Designing a minibinder against Peptidase M15A

A phenylalanine juts from a helix of Peptidase M15A, with a valine beside it and lysine and arginine close by. This target is paired here with an 84-residue, three-helix minibinder. All structures and binding outcomes are computed predictions, and none comes from an assay.

Target: MSKWDSDTKLSQNFKLKEFEKSFVAKRKNIDNCVHDKETFKNLERLCKNIVQPIRNHFKIPFSPNSAYRSITLNRYIGSSDTSQHVLGQAVDLEIPRVSNQDLFDYVKNELNFDQVILEYYDGVNPNSGWVHISYVSDKDNRNRAMTFDGTHYRIVED

Starting binder: MTEEELREKLLFRIEQKAENAVELALKDGNVDVEKITDEAIENIKSGKFRGVDVESLLSEDIENEFKERVLDFVKWAIEELKKQ

Structure prediction before any mutation:
Amino acid sequence: MSKWDSDTKLSQNFKLKEFEKSFVAKRKNIDNCVHDKETFKNLERLCKNIVQPIRNHFKIPFSPNSAYRSITLNRYIGSSDTSQHVLGQAVDLEIPRVSNQDLFDYVKNELNFDQVILEYYDGVNPNSGWVHISYVSDKDNRNRAMTFDGTHYRIVED
Amino acid sequence: MTEEELREKLLFRIEQKAENAVELALKDGNVDVEKITDEAIENIKSGKFRGVDVESLLSEDIENEFKERVLDFVKWAIEELKKQ
Repeated sequence: MSKWDSDTKLSQNFKLKEFEKSFVAKRKNIDNCVHDKETFKNLERLCKNIVQPIRNHFKIPFSPNSAYRSITLNRYIGSSDTSQHVLGQAVDLEIPRVSNQDLFDYVKNELNFDQVILEYYDGVNPNSGWVHISYVSDKDNRNRAMTFDGTHYRIVED
Repeated sequence: MTEEELREKLLFRIEQKAENAVELALKDGNVDVEKITDEAIENIKSGKFRGVDVESLLSEDIENEFKERVLDFVKWAIEELKKQ
């Protein structure tokens, strides 16, 4: 059971429940609710500094594909224990009618972020893959932009 | 990781991709279950997954199995979202 009301707002257009949502977790009866204050604060910062600005810029309603993942859910889907999703510091996004390249470019060029990764982008289909974005804090963000093609990460300069 | 394990992880990624499309379709009031299913698979087919070409993981029989499983997931997700 979450310590926060699921209708708790993280920002103008986003609620905590949208960042806890996982149909995989629901289908497998895995608890994916936030239970600690530090993770909640991380999600609040992520939402206010990344997700809400994206919503304001593109003016298209959306919810995260994946955001917070409990350690149990994260292990179930085969992701690393060190994933920033486990800390409430990362979100995977796709926005209807916005290419993943355009979303990546906006974040890279206009926001303060820890990592932005164009994941599994094939370079041809504008809807392939998704955009992974993390936020730590104004002080600790690396502002590292990368692509991941399924095998290799590549740093994107500028 | 075995090829079968890799395929199951790929299926989870396809389901995550379909989930966003389901939410949008319900808000727009224009739900096309087969289109959502087909697009979720097509959006990852030309790429790689954990170093392996997705096309090499998805023979015709496996792709058809995945389409059935993703369609099942999409129908389930629609019903879950309607409960809100």

Each variant is made from, and compared with, the best design so far, the incumbent. Mutations are always in the binder.

The first variant is E15L, in helix 1. The starting design has no reliable pose, so E15 has no contacts to describe. The prediction places the variant above the start, and it becomes the incumbent. L15 packs against target V24, which suggests that this nonpolar spot suits a hydrocarbon side chain better than a carboxylate.

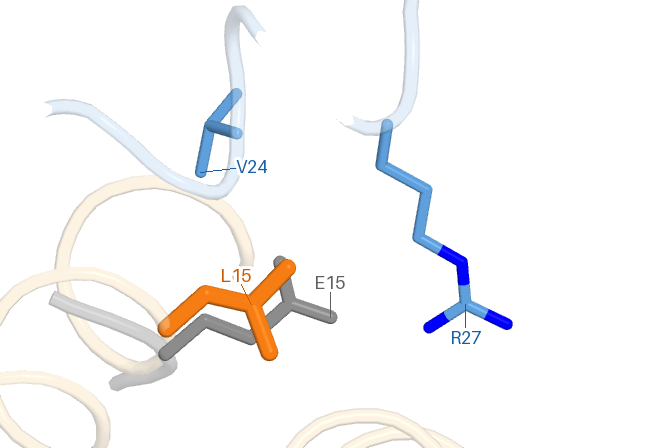
E15L near target V24 and R27, with the old side chain gray, the new one orange and target residues blue. Dashes in these pictures mark polar contacts in a single prediction; only those that persist from model to model count as bonds in the text.

F12E/R13K changes neighbours in helix 1. F12 lies on target Y76 and I77, while R13 rests on target W130, near the like charge of R69. Predicted affinity falls, and the pose becomes uncertain. Putting a charge against Y76 and I77 may be costly, though the lysine could contribute too.

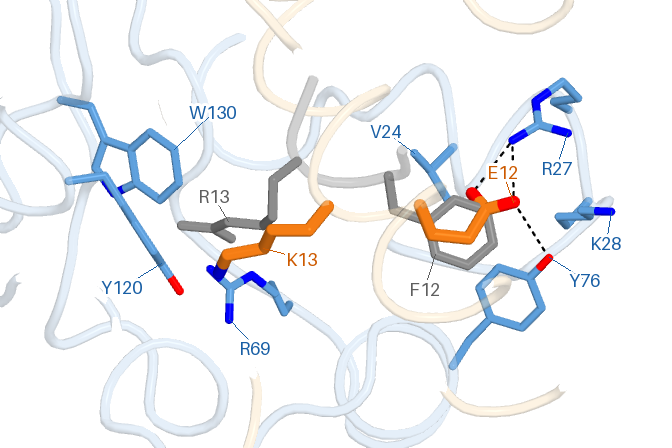
F12E/R13K with target residues including R69, Y76 and W130.

K9W/E80R spans helices 1 and 3. K9 touches target I77 and G78, and E80 packs on target F23 and forms a salt bridge with K26. In silico this is a large downgrade, with no trustworthy pose. Arginine could repel K26, and tryptophan may be too bulky.

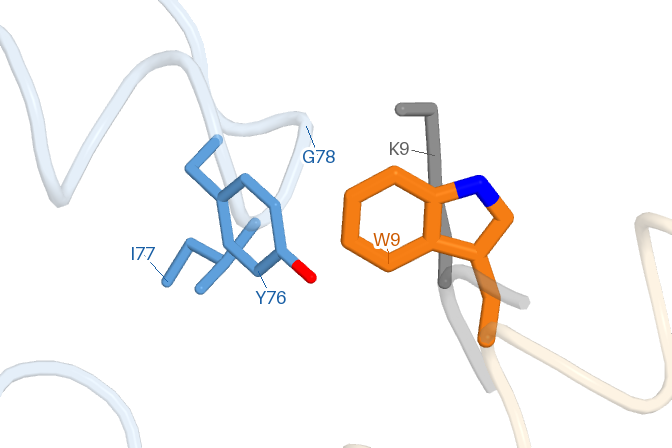
K9W beside target Y76, I77 and G78.

L24K/E80R pairs the same charge reversal with a change to helix 1's L24, which sits on target P96. The model ranks it far below the incumbent, again without a settled pose. Two large losses cast suspicion on E80R, but it is never tried alone.

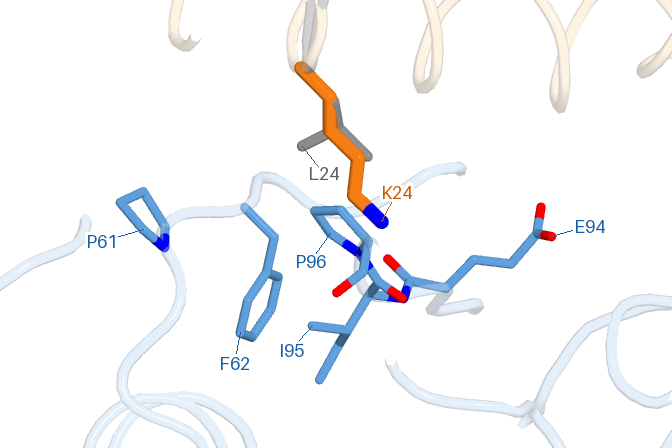
L24K laid onto the earlier design's pose, near target E94, I95 and P96.

D28E lengthens a helix 1 side chain that only grazes target R97. Predicted affinity stays flat, so the incumbent remains. E28 reaches R97 to form a salt bridge, and binder N43 picks up target S128. An ion pair at the rim probably gains little over solvation by water.

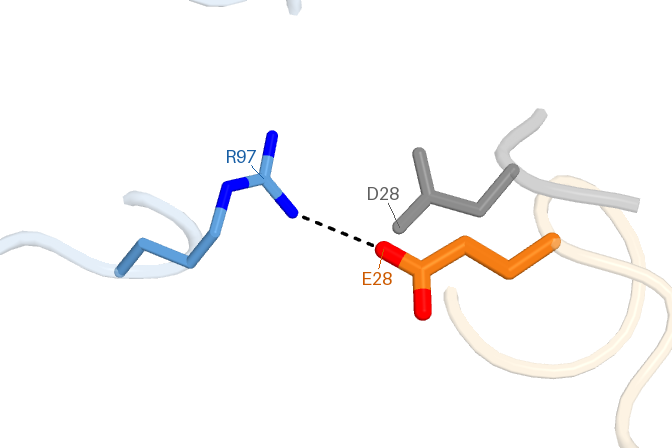
D28E beside target R97.

W76E/A77I alters helix 3, where W76 covers target F23, K26 and R27, and A77 also touches F23. Computationally it looks like a step back, and no clear pose emerges. Glutamate could pair with the basic residues but cannot replace the ring's broad surface, and isoleucine may crowd F23.

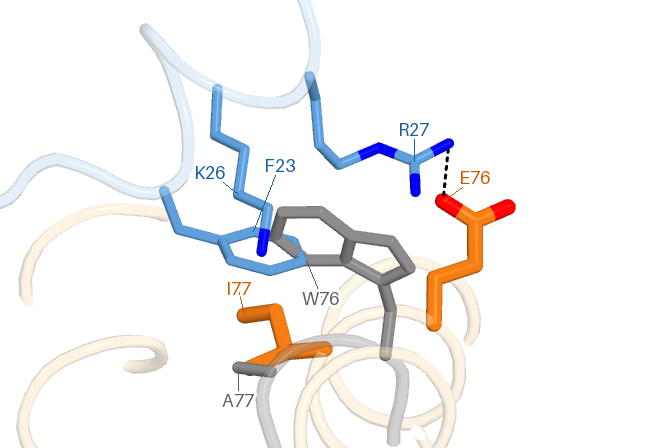
W76E/A77I with target F23, K26 and R27.

R13V/D72P replaces the arginine on target W130 and a helix 3 aspartate paired with target R27. The prediction puts it below the incumbent and leaves the pose unresolved. Any relief of repulsion from target R69 may be outweighed by lost packing, the lost ion pair or proline's distortion of the helix.

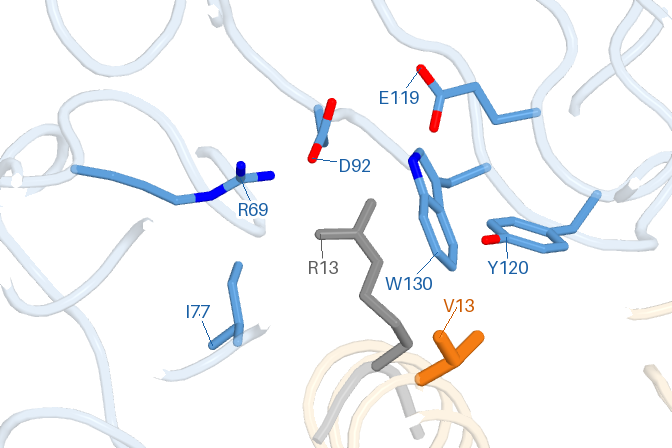
R13V among target residues including R69 and W130.

L24V shortens the leucine on target P96. Predicted affinity is about unchanged, and the mutation is not kept. The valine scarcely reaches P96, so the leucine's contact was apparently worth little.

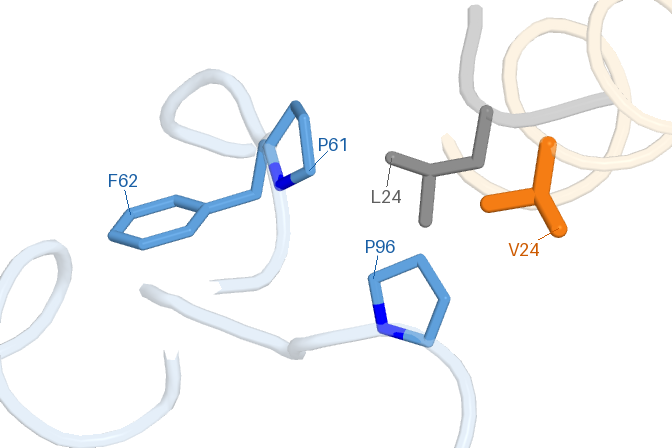
L24V near target P61, F62 and P96.

K9L/F49Y changes the lysine on target I77 and G78 and a loop phenylalanine on target Y120. The calculation calls it a wash, and the incumbent stays. Both replacements keep the same partners, and binder G51 gains a backbone hydrogen bond to target T151. Position 9 seems not to need a charge.

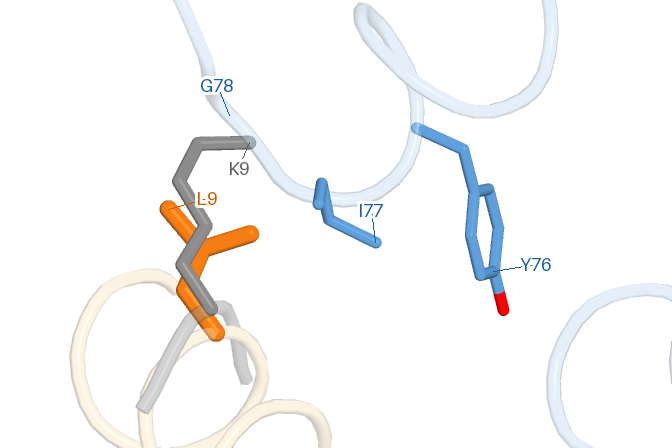
K9L beside target Y76, I77 and G78.

D28I/D72E changes the aspartate skimming target R97 and the one paired with target R27. It is predicted to bind less well than the incumbent, with no dependable pose. Glutamate preserves the charge at 72, so its extra length may matter, or isoleucine may be unwelcome beside R97.

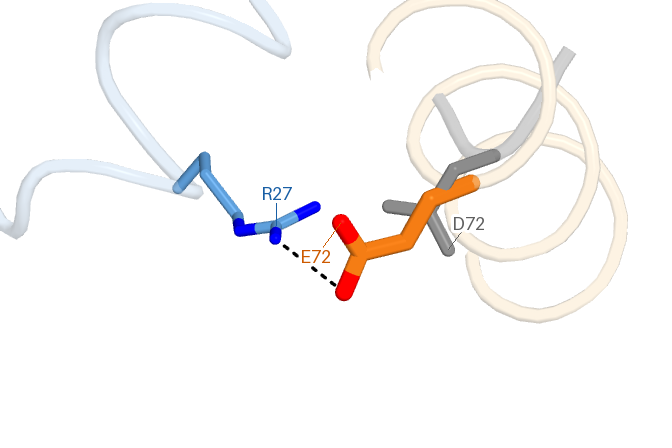
D72E beside target R27.

K9H/L24W revisits the lysine on target I77 and G78 and the leucine on target P96. Predicted affinity rises sharply, and this becomes the incumbent. H9 keeps the same partners, while W24 spreads across target E94, I95 and P96. That wider footprint is the likelier explanation, although neither mutation is isolated.

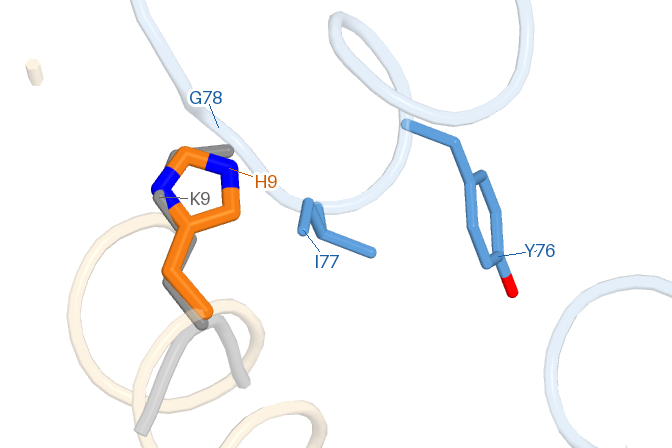
K9H beside target Y76, I77 and G78.

Q84L changes the C-terminal residue, which just brushes target F23. In silico it is a downgrade. L84 makes no lasting contact, so it may simply add exposed nonpolar surface; the contacts offer little further explanation.

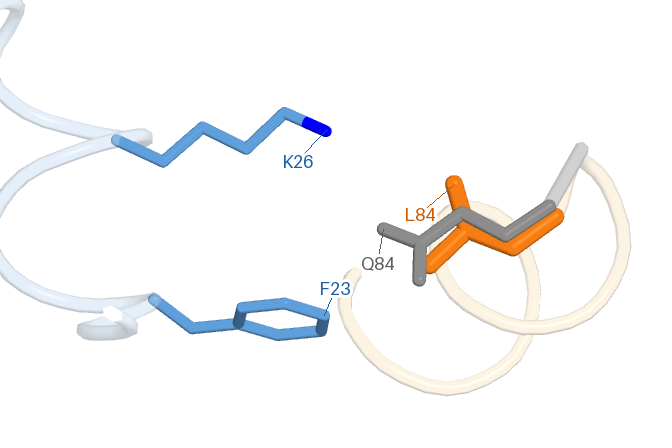
Q84L near target F23 and K26.

W24Y/F73Y replaces the tryptophan on target E94, I95 and P96 and the helix 3 phenylalanine on target F23, V24 and R27. The model places it far below the incumbent. Y24 keeps P96 but leaves E94 and I95 for target F62 and a hydrogen bond to the S63 backbone. Y73 trades packing on target V24 for a hydrogen bond to its backbone. Binder E19 loses its bonds to target K21 and F23, and binder N43 leaves N127. The new hydrogen bonds apparently cannot repay these losses.

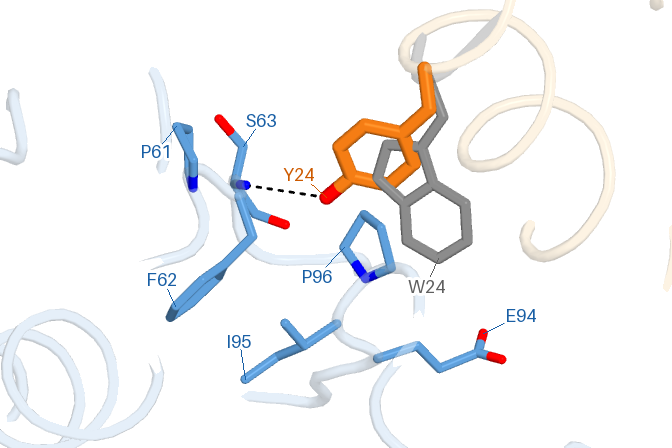
W24Y with target residues including F62, S63, E94 and P96.

F12V/I44F shrinks the residue on target Y76 and I77 and enlarges one in helix 2 that hardly meets target W130. Predicted affinity goes up, and both mutations are carried forward. V12 keeps its partners and adds target V24, F44 packs on target Y120 and W130, and binder R13 gains I77. Although binder N43 loses target N125 and N127, the redistributed bulk probably improves the fit.

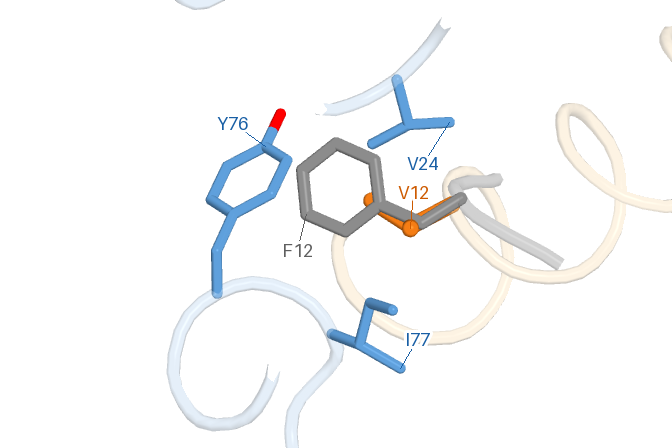
F12V with target V24, Y76 and I77.

N20T/N43S shortens two asparagines. N20, in helix 1, touches target N65 and hydrogen-bonds to E94; N43, in helix 2, lies loosely by target N125, N127 and S128. The calculation shows an upgrade, making this the incumbent. T20 packs on and hydrogen-bonds to N65, and S43 rests on N127. Binder K17 gains target W130 and binder E42 a backbone hydrogen bond to N125, while V12 leaves target V24. Smaller polar residues may let both helices settle closer.

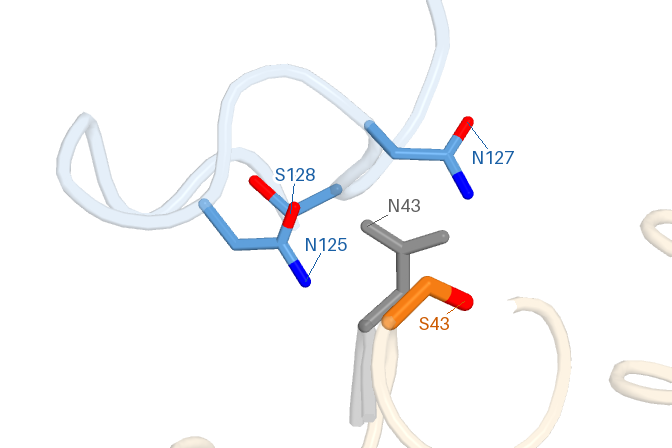
N43S near target N125, N127 and S128.

E19D/E39P changes helix 1's E19, which pairs with target K21 and both packs on F23 and bonds to its backbone, and helix 2's E39, which grazes target N127. The prediction falls far below the incumbent. D19 retains all three interactions, and P39 makes no stable contact. Binder Q16 gains target I77, but K17 loses target W130 and S43 loses N127. Proline may disturb helix 2, though the shorter aspartate could share the blame.

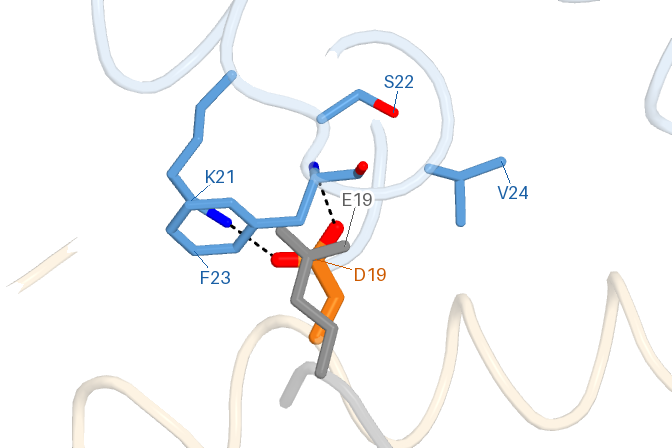
E19D with target K21, S22, F23 and V24.

The best design is therefore the one reached with N20T/N43S. It carries K9H/F12V/E15L/N20T/L24W/N43S/I44F, has a confidently modelled interface and is predicted to bind far better than the start.

Final binder: MTEEELREHLLVRILQKAETAVEWALKDGNVDVEKITDEAIESFKSGKFRGVDVESLLSEDIENEFKERVLDFVKWAIEELKKQ

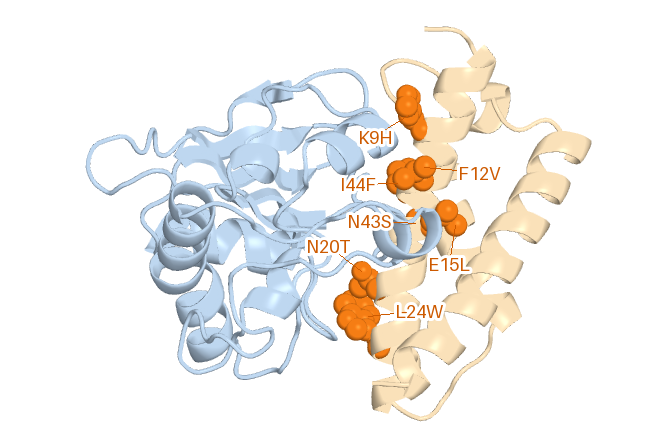
The final complex, with the target pale blue, the binder pale orange and side chains that differ from the start as orange spheres.

The predictions favor enclosing target F23 with binder F73, W76, A77 and L81, flanked by acids: E19 for target K21, E80 for K26 and D72 for R27. Along helix 1, they favor histidine at 9 and valine at 12 against target I77, R13 and K17 over target W130, a small hydroxyl residue at 20 for target N65, and tryptophan at 24 across target E94 to P96. Leucine is preferred to glutamate at 15, although it is not among the final contacts. Helix 2 does well with serine at 43 for target N127 and phenylalanine at 44 for W130, while the following loop meets target Y120 and G150.

They disfavor variants that put charge at binder 12, 24 or 76, reverse E80, place proline in a helix, or carry tyrosines at 24 and 73, although all this evidence comes from paired mutations. An extra salt bridge at the rim brings no predicted gain, and leucine at the C-terminus brings a predicted loss.